Scientist: The starting design is a nanobody, and its target is the ferrous iron transporter FeoA-like domain-containing protein from a Gemmatimonadota bacterium. Residues are numbered sequentially along each chain shown, not by an antibody scheme.
Target sequence: MTFDFILRYVEMRPIQSANHDPTATEPHLVDITLREVVELVRIDLPADQMEPLLERGLLPGCQLCPVRQSPSGDPIVMVDGTLLAIRHEVARCLCVRRPGSNGA
Starting design: QVKLEESGGGLVQAGGSLRLSCAASGSISSINFEGWFRQAPGKEREFVADINTGDGSTYYADSVKGRFTIYRDNYKNTVYLQMNSLKPEDTAVYYCNALRMKTMSQYWGQGTQVTVSS

Predicted structure:
């Protein structure tokens, strides 16, 4: 079996565009280059839209690493040892923290 | 601990070819992705290509697709980047990268310079 990789999207209802302020100091998953390991800080979505992400292991405090990108620009992200495709609209709502930026 | 050692960089004329090598050693049995990034002076490091060590699938940045080929020799634990039809825009330091998904650990080589003259 040479190829058995299938993109596993989070099933979600369509979301409104998140307010992504380019002057904000907080990076979001869309701002992260491939192979950058970051920590999920917050999901800026209403609770009912957040729940499918939480069920897939996207919990505040978890580590994320984008490893590839789909043809449509959706990040393919490593979470808890597995790969998950996240629509770019959703990725704009995932606030993250880079290593060494947590003020420790 | 994983060590990555790049080789094969150098100076080449536009239109020429180079092959980069990245030899991996240490605790390498659970590495899932191996690949290449590059960084030109004054620019951010950018993804070039990777290979999934489990299923052999490859992925390329649009800027190199059709010109570069990544492949792996599992016996030698070495990943190769064959770079054909080189352009001055390909001039950069090329870094090997390895990713272990289980621990979210990444390893980077020290880089090898590729210079493409017109």
């Amino acid at each position: 079996m040479t190829f058995d990789f299938i993109l596993r999207y989070v099933e979600m209802r369509p979301i409104q565009s998140a307010n992504h302020d380019p002057t904000a100091t907080e990076p979001h998953l869309v701002d992260i280059t491939l192979r950058e390991v970051v920590e999920l800080v917050r999901i800026d979505l209403p609770a009912d839209q957040m729940e499918p992400l939480l069920e897939r292991g996207l919990l505040p405090g978890c580590q994320l690493c984008p490893v590839r990108q789909s043809p449509s620009g959706d990040p393919i992200v490593m979470v808890d040892g597995t790969l998950l495709a996240i629509r770019h609209e959703v990725a704009r709502c995932l606030c993250v923290r880079r290593p060494g930026s947590n003020g420790a | 601990q994983v060590k990555l050692e790049e080789s094969g960089g150098g100076l080449v004329q536009a239109g020429g070819s180079l092959r980069l090598s990245c030899a991996a050693s240490g605790s390498i049995s659970s590495i899932n992705f191996e690949g290449w990034f590059r960084q030109a002076p004054g620019k951010e490091r950018e993804f070039v290509a990777d290979i999934n060590t489990g299923d052999g699938s490859t992925y390329y940045a649009d800027s190199v697709k059709g010109r570069f080929t990544i492949y792996r020799d599992n016996y030698k634990n070495t990943v190769y980047l064959q770079m054909n039809s080189l352009k001055p825009e390909d001039t950069a330091v090329y870094y090997c990268n390895a990713l272990r998904m289980k621990t979210m650990s990444q390893y980077w080589g020290q880089g090898t310079q590729v210079t493409v003259s017109s």
How does it sit?

Colleague: In the model, all three CDRs and part of the framework lie against a target surface rich in arginine and nonpolar side chains. Binder Asp50 forms salt bridges with target Arg35 and Arg68. Binder Phe33 packs against Arg68 and Leu83, while Leu99, Met101 and Met104 in CDR3 cover a nonpolar area around Met78. Binder Asn97 hydrogen-bonds to Arg35, and Ser57 to Arg68. All of this, outcomes included, is a structure prediction model's opinion of the interface, not a laboratory measurement.

Scientist: Take T58K first, in CDR2. What does a longer, positively charged side chain do?

Colleague: Predicted binding is about the same, so the starting design remains the running best. Thr58 only grazes target Arg68, and Lys58 does little more, brushing Asp4 and Arg68. Position 58 probably sits too far out at the edge for this swap to matter.

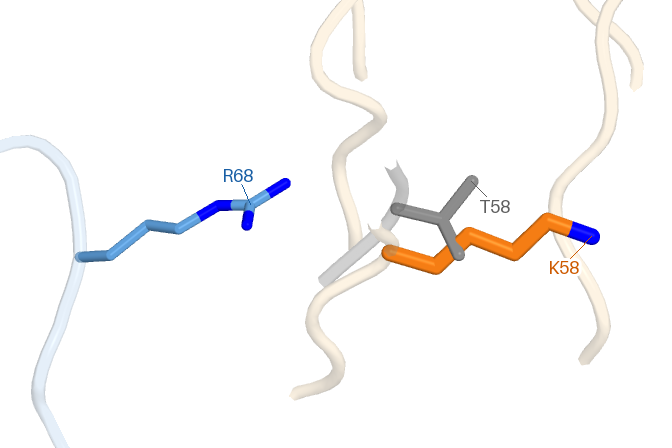
Close-up of T58K, with the old side chain in gray, the new one in orange and target Arg68 in blue. Here and below, any dashes link polar atoms that lie close in one sampled model; a bond that most other predictions lack is treated as absent in the text.

Scientist: Next, D50L+D55L, which swaps two CDR2 aspartates for leucines.

Colleague: This design underperforms the running best in silico by a wide margin, and the start is kept. Asp50 holds the salt bridges to target Arg35 and Arg68; Asp55 packs against Phe3. With both replaced, the model no longer settles on a reliable binding arrangement. Losing negative charge opposite two arginines may be part of the reason, but the pair can't be split.

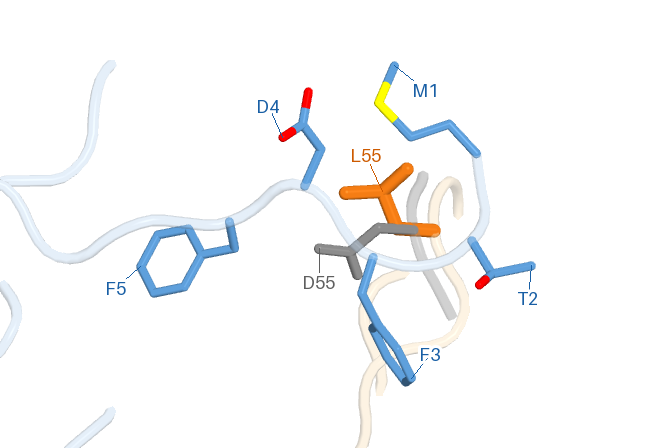
Close-up of D55L, laid onto the earlier design's pose, near target residues Met1 to Phe5.

Scientist: What about S57K, also in CDR2?

Colleague: Predicted binding is weaker, and the mutation is dropped. Ser57 packs on target Phe3 and hydrogen-bonds to Arg68 through both its side chain and its backbone. Lys57 keeps none of these contacts, and binder Tyr59 stops packing on Gln69. Placing a positive charge near Arg68 is a likely cause, through repulsion.

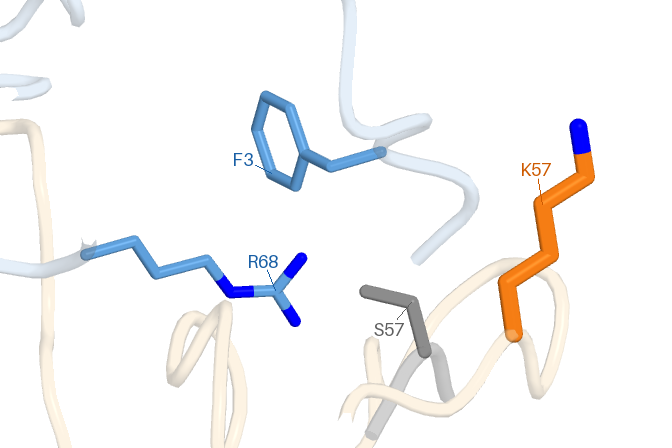
Close-up of S57K, with target Phe3 and Arg68.

Scientist: And S57P at the same position, with no charge but a rigid ring?

Colleague: That is also weaker in the predictions, so Ser57 stays. Pro57 retains the backbone hydrogen bond to target Arg68 but loses the side-chain hydrogen bond and the packing on Phe3. Proline has no hydroxyl to offer, which plausibly accounts for some of the drop.

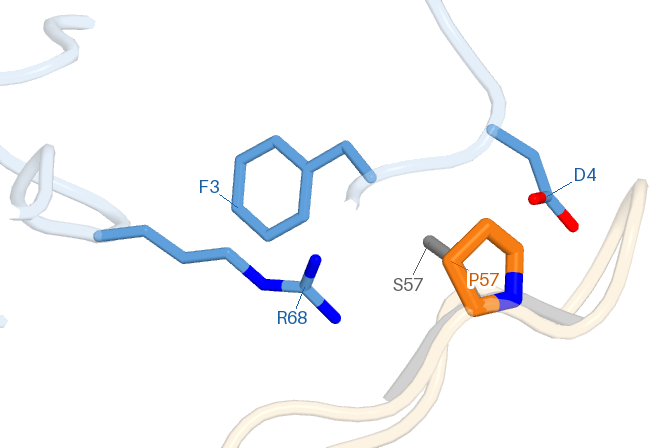
Close-up of S57P, with target Phe3, Asp4 and Arg68.

Scientist: Now F33Y in CDR1. It keeps the aromatic ring and adds a hydroxyl.

Colleague: It underperforms the running best in silico, and Phe33 stays. Phe33 packs on target Arg68 and Leu83; Tyr33 packs on Val67 and Arg68 instead. Nearby, binder Phe37 loses its packing on Leu34, and Tyr59 loses its contacts with Gln69. The extra polar group may be unwelcome in a partly nonpolar setting.

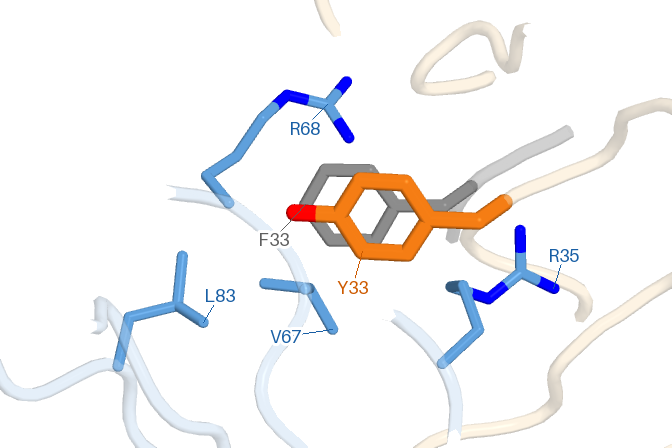
Close-up of F33Y, with target Arg35, Val67, Arg68 and Leu83.

Scientist: M101I, then. That exchanges a flexible nonpolar side chain for a branched one in CDR3.

Colleague: Predicted binding is stronger, and M101I becomes part of the running best. Met101 packs on target Met78, Thr82 and Leu83; Ile101 keeps all three and adds Gly81. Binder Met104 also picks up packing on Val79. A compact, branched nonpolar side chain probably suits this surface slightly better than methionine.

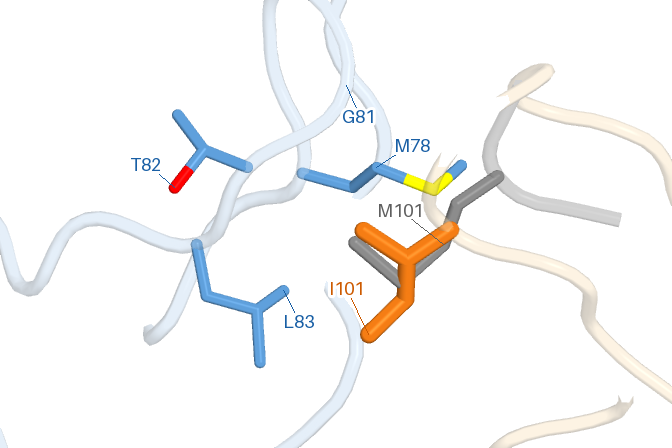
Close-up of M101I, with target Met78, Gly81, Thr82 and Leu83.

Scientist: On that background, F33Y+M104L combines the tyrosine with a change in CDR3.

Colleague: Predicted binding is far weaker, so neither mutation is carried forward. The binder shifts on the target. Tyr33 now packs on Arg35 rather than on Val67, Arg68 and Leu83. Leu104 gives up Val79 but gains Val37, Leu64 and Cys65, and binder Glu44 forms a new salt bridge with Arg98. On the other side, Ser57 loses both hydrogen bonds to Arg68. The gains make the size of the drop hard to explain, and the pair doesn't show which mutation is responsible.

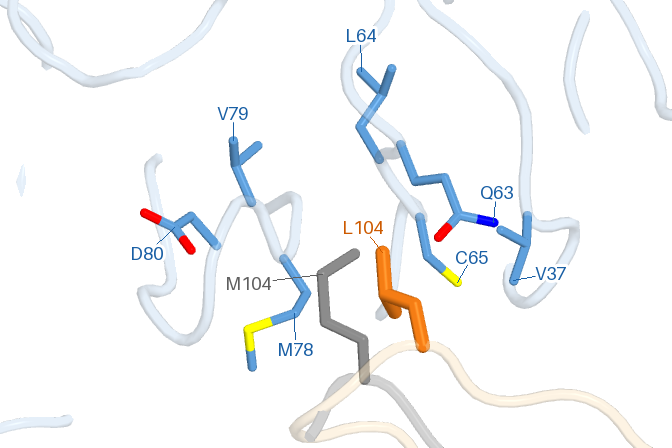
Close-up of M104L, with target Val37, Gln63, Leu64, Cys65, Met78, Val79 and Asp80.

Scientist: T58I+N97Y puts isoleucine in CDR2 and a large aromatic in CDR3.

Colleague: It is far weaker in the predictions, and the running best stands. Thr58 makes only slight contact with target Arg68, whereas Asn97 hydrogen-bonds to Arg35 and packs on it. The model finds no dependable pose for the double mutant. Tyrosine's bulk at 97 is a possible cause, though T58I was changed at the same time.

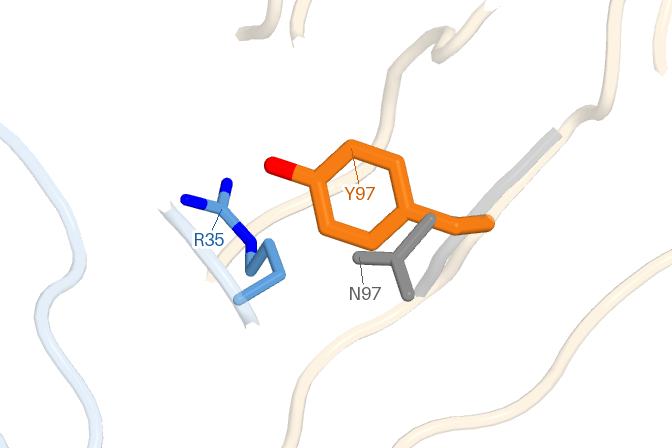
Close-up of N97Y, laid onto the earlier design's pose, with target Arg35.

Scientist: How about G54R, a big charged side chain replacing none at all in CDR2?

Colleague: There is essentially no change in predicted binding, and the running best keeps Gly54. Neither glycine nor arginine makes a lasting contact with the target here. The new side chain probably points into solvent.

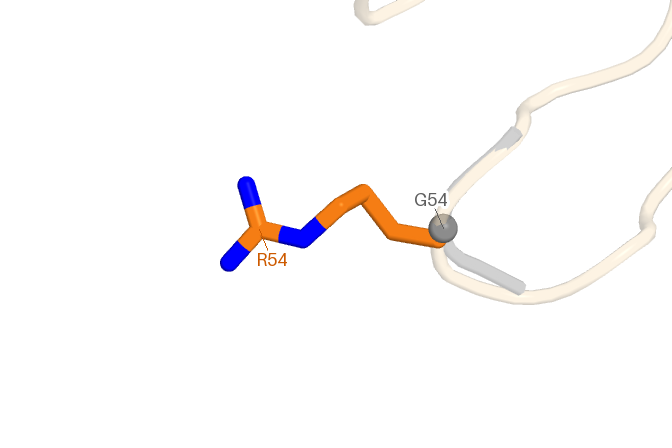
Close-up of G54R, with no target residue near enough to be drawn.

Scientist: D50S keeps a small polar side chain at 50 but removes the charge.

Colleague: It underperforms in silico by a large margin, so Asp50 is retained. Asp50 bridges target Arg35 and Arg68, and with Ser50 the model has no trustworthy placement for the binder. This is a single mutation, so the drop belongs to position 50. Serine can't supply the negative charge the two arginines seem to need.

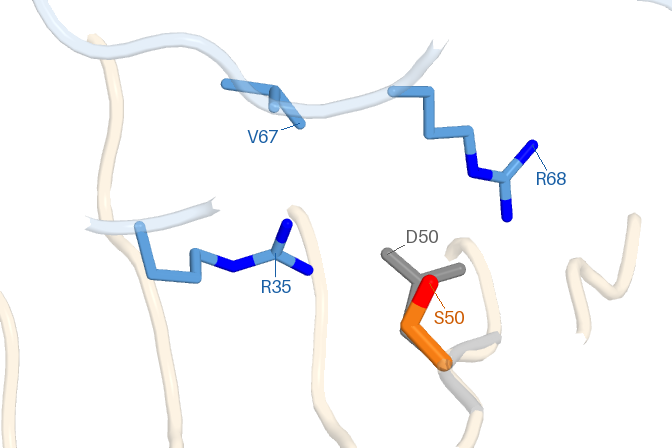
Close-up of D50S, laid onto the earlier design's pose, with target Arg35, Val67 and Arg68.

Scientist: I51K+M104V?

Colleague: Predicted binding is much weaker, and both mutations are left out. Residue 51 just skims target Arg68, as isoleucine or as lysine. Met104 packs on Gln63, Met78 and Val79, while Val104 keeps only Met78. Valine's shorter reach may contribute, but I51K could matter too.

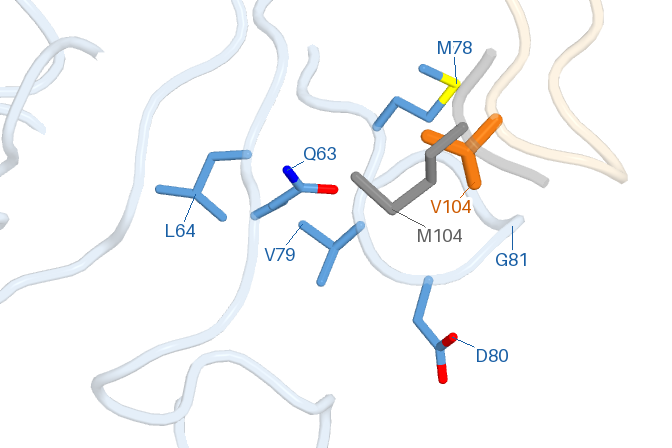
Close-up of M104V, with target Gln63, Leu64, Met78, Val79, Asp80 and Gly81.

Scientist: I51M+N97D brings a negative charge into CDR3 and methionine into CDR2.

Colleague: This one outperforms the running best in silico, and both mutations are carried forward. Asn97's hydrogen bond to target Arg35 becomes a salt bridge from Asp97, while Met51 makes no steady contact. The pose also shifts: binder Phe33 leaves Val67, Arg68 and Leu83 to pack on Arg35, Phe37 packs on Thr33, and Glu44 pairs with Arg98. The added negative charge facing arginine is the likeliest help, although I51M isn't tested separately.

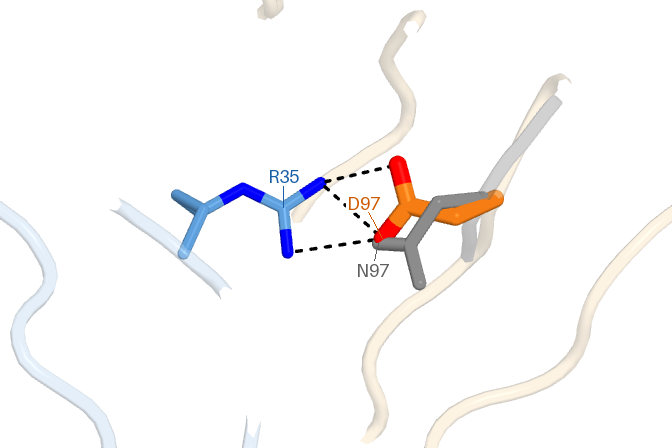
Close-up of N97D, with the old binder laid onto the new pose, and target Arg35.

Scientist: With that background, what does F33R do in CDR1?

Colleague: Predicted binding is far weaker, and Phe33 stays. In the running best, Phe33 packs on target Arg35. With Arg33 the model can't place the binder with any assurance. Two positive charges brought close together would be expected to repel.

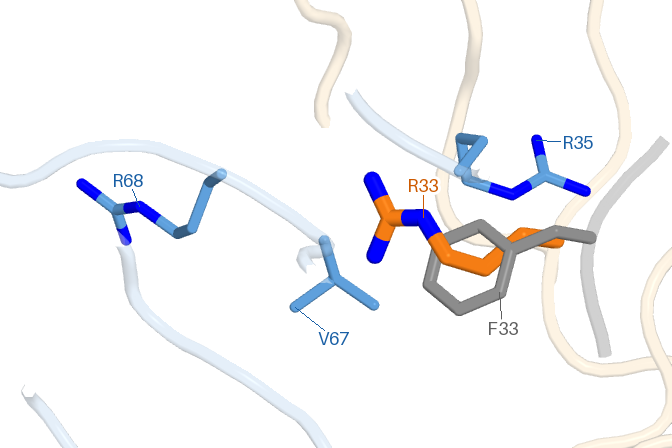
Close-up of F33R, with target Arg35, Val67 and Arg68.

Scientist: D50E+I101P keeps the charge at 50 on a longer side chain, and adds a proline in CDR3.

Colleague: It falls far below the running best in predicted binding, so neither is kept. Glu50 still forms salt bridges with target Arg35 and Arg68, and Pro101 still packs on Met78. However, binder Phe33 moves off Arg35 onto Val67 and Met78, and the Glu44 salt bridge with Arg98 disappears. Those losses hardly explain so large a drop, and the two mutations can't be separated.

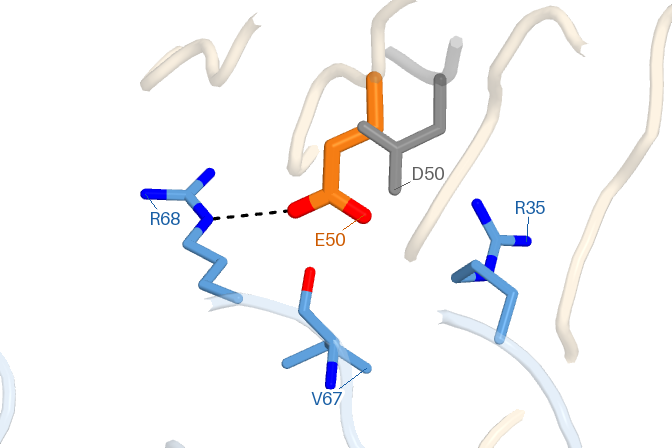
Close-up of D50E, with target Arg35, Val67 and Arg68.

Scientist: L99I+M104V makes two conservative-looking changes in CDR3.

Colleague: It too is much weaker in the predictions, and the running best is unchanged. Leu99 packs on target Arg35, and Met104 covers Val37, Gln63, Leu64, Cys65 and Met78. The model gives no reliable pose for the double mutant. Valine's smaller size could leave part of that nonpolar area uncovered, but L99I may share the blame.

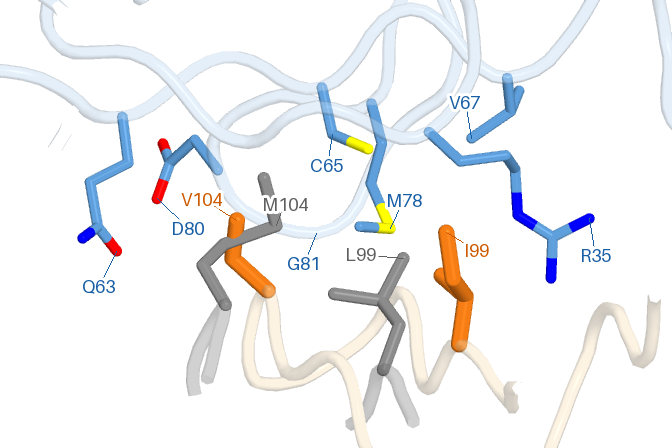
Close-up of L99I+M104V, with target Arg35, Gln63, Cys65, Val67, Met78, Asp80 and Gly81.

Scientist: And D97G, which strips the side chain at 97?

Colleague: Predicted binding is far weaker, so Asp97 stays. Asp97 forms a salt bridge with target Arg35; Gly97 has no side chain to do so, and the modelled pose becomes unreliable. Losing that charge is the simplest explanation.

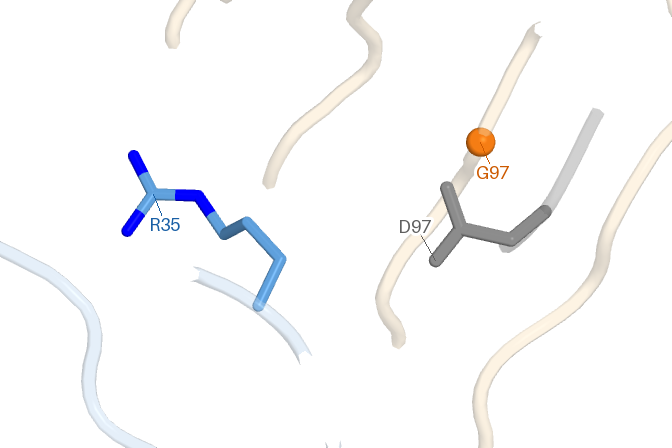
Close-up of D97G, with target Arg35.

Scientist: D50G does the same at 50.

Colleague: The result is again a large loss in predicted binding, and Asp50 is kept. Asp50 packs on target Arg35 and bridges both Arg35 and Arg68. Gly50 can do neither, and no credible pose emerges. As with serine, the missing negative charge is the probable reason.

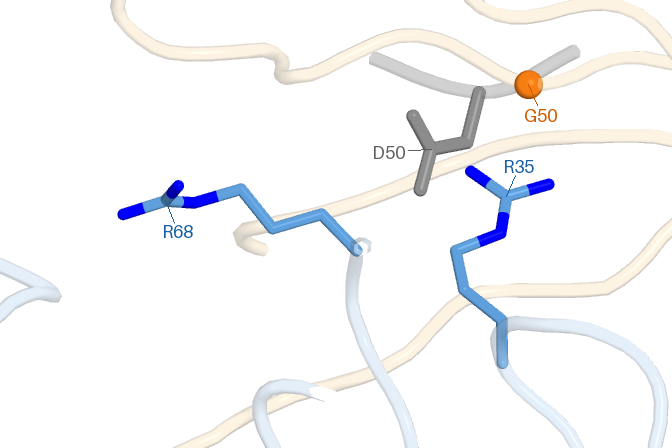
Close-up of D50G, with target Arg35 and Arg68.

Scientist: Which design is best overall?

Colleague: The one carrying M101I, I51M and N97D. Its predicted binding is far stronger than the start's, though the model is only moderately confident in the interface.
Final design: QVKLEESGGGLVQAGGSLRLSCAASGSISSINFEGWFRQAPGKEREFVADMNTGDGSTYYADSVKGRFTIYRDNYKNTVYLQMNSLKPEDTAVYYCDALRIKTMSQYWGQGTQVTVSS

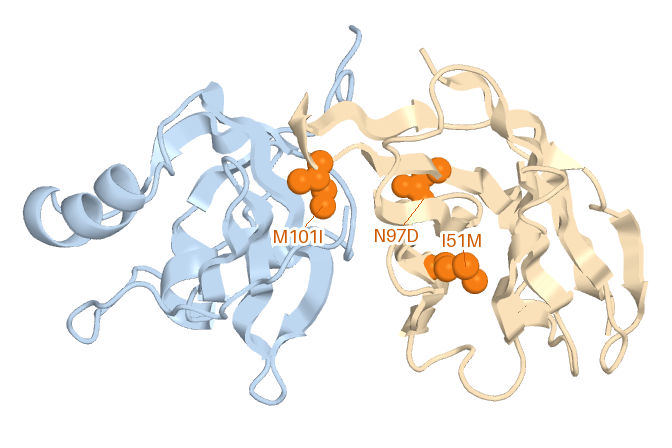
The whole final complex, with the target in pale blue, the binder in pale orange and the side chains that differ from the start as orange spheres.

Scientist: So what does this target want from a binder?

Colleague: Above all, the predictions favor negative charge facing target Arg35 and Arg68. Aspartate at 50 is the clearest case: serine and glycine each fail badly there. Glutamate keeps the salt bridges but was only tried beside I101P, so it remains unsettled. At 97, aspartate is favored; glycine is much worse, and tyrosine did badly in a pair.

Position 33 favors phenylalanine, with tyrosine weaker and arginine far weaker. Around target Met78, the predictions favor nonpolar side chains: isoleucine at 101, and methionine at 104, where leucine and valine appeared only in losing pairs. Leucine at 99 is best left alone, on similarly shared evidence. Serine at 57 is worth keeping for its contacts with Phe3 and Arg68, since lysine and proline are both weaker.

Positions 54 and 58 tolerate a positive charge but gain nothing from it. What to avoid is removing the aspartates that face the arginines, putting positive charge at 33 or 57, and trimming the nonpolar CDR3 contacts. Whether any of these designs really binds is still unknown.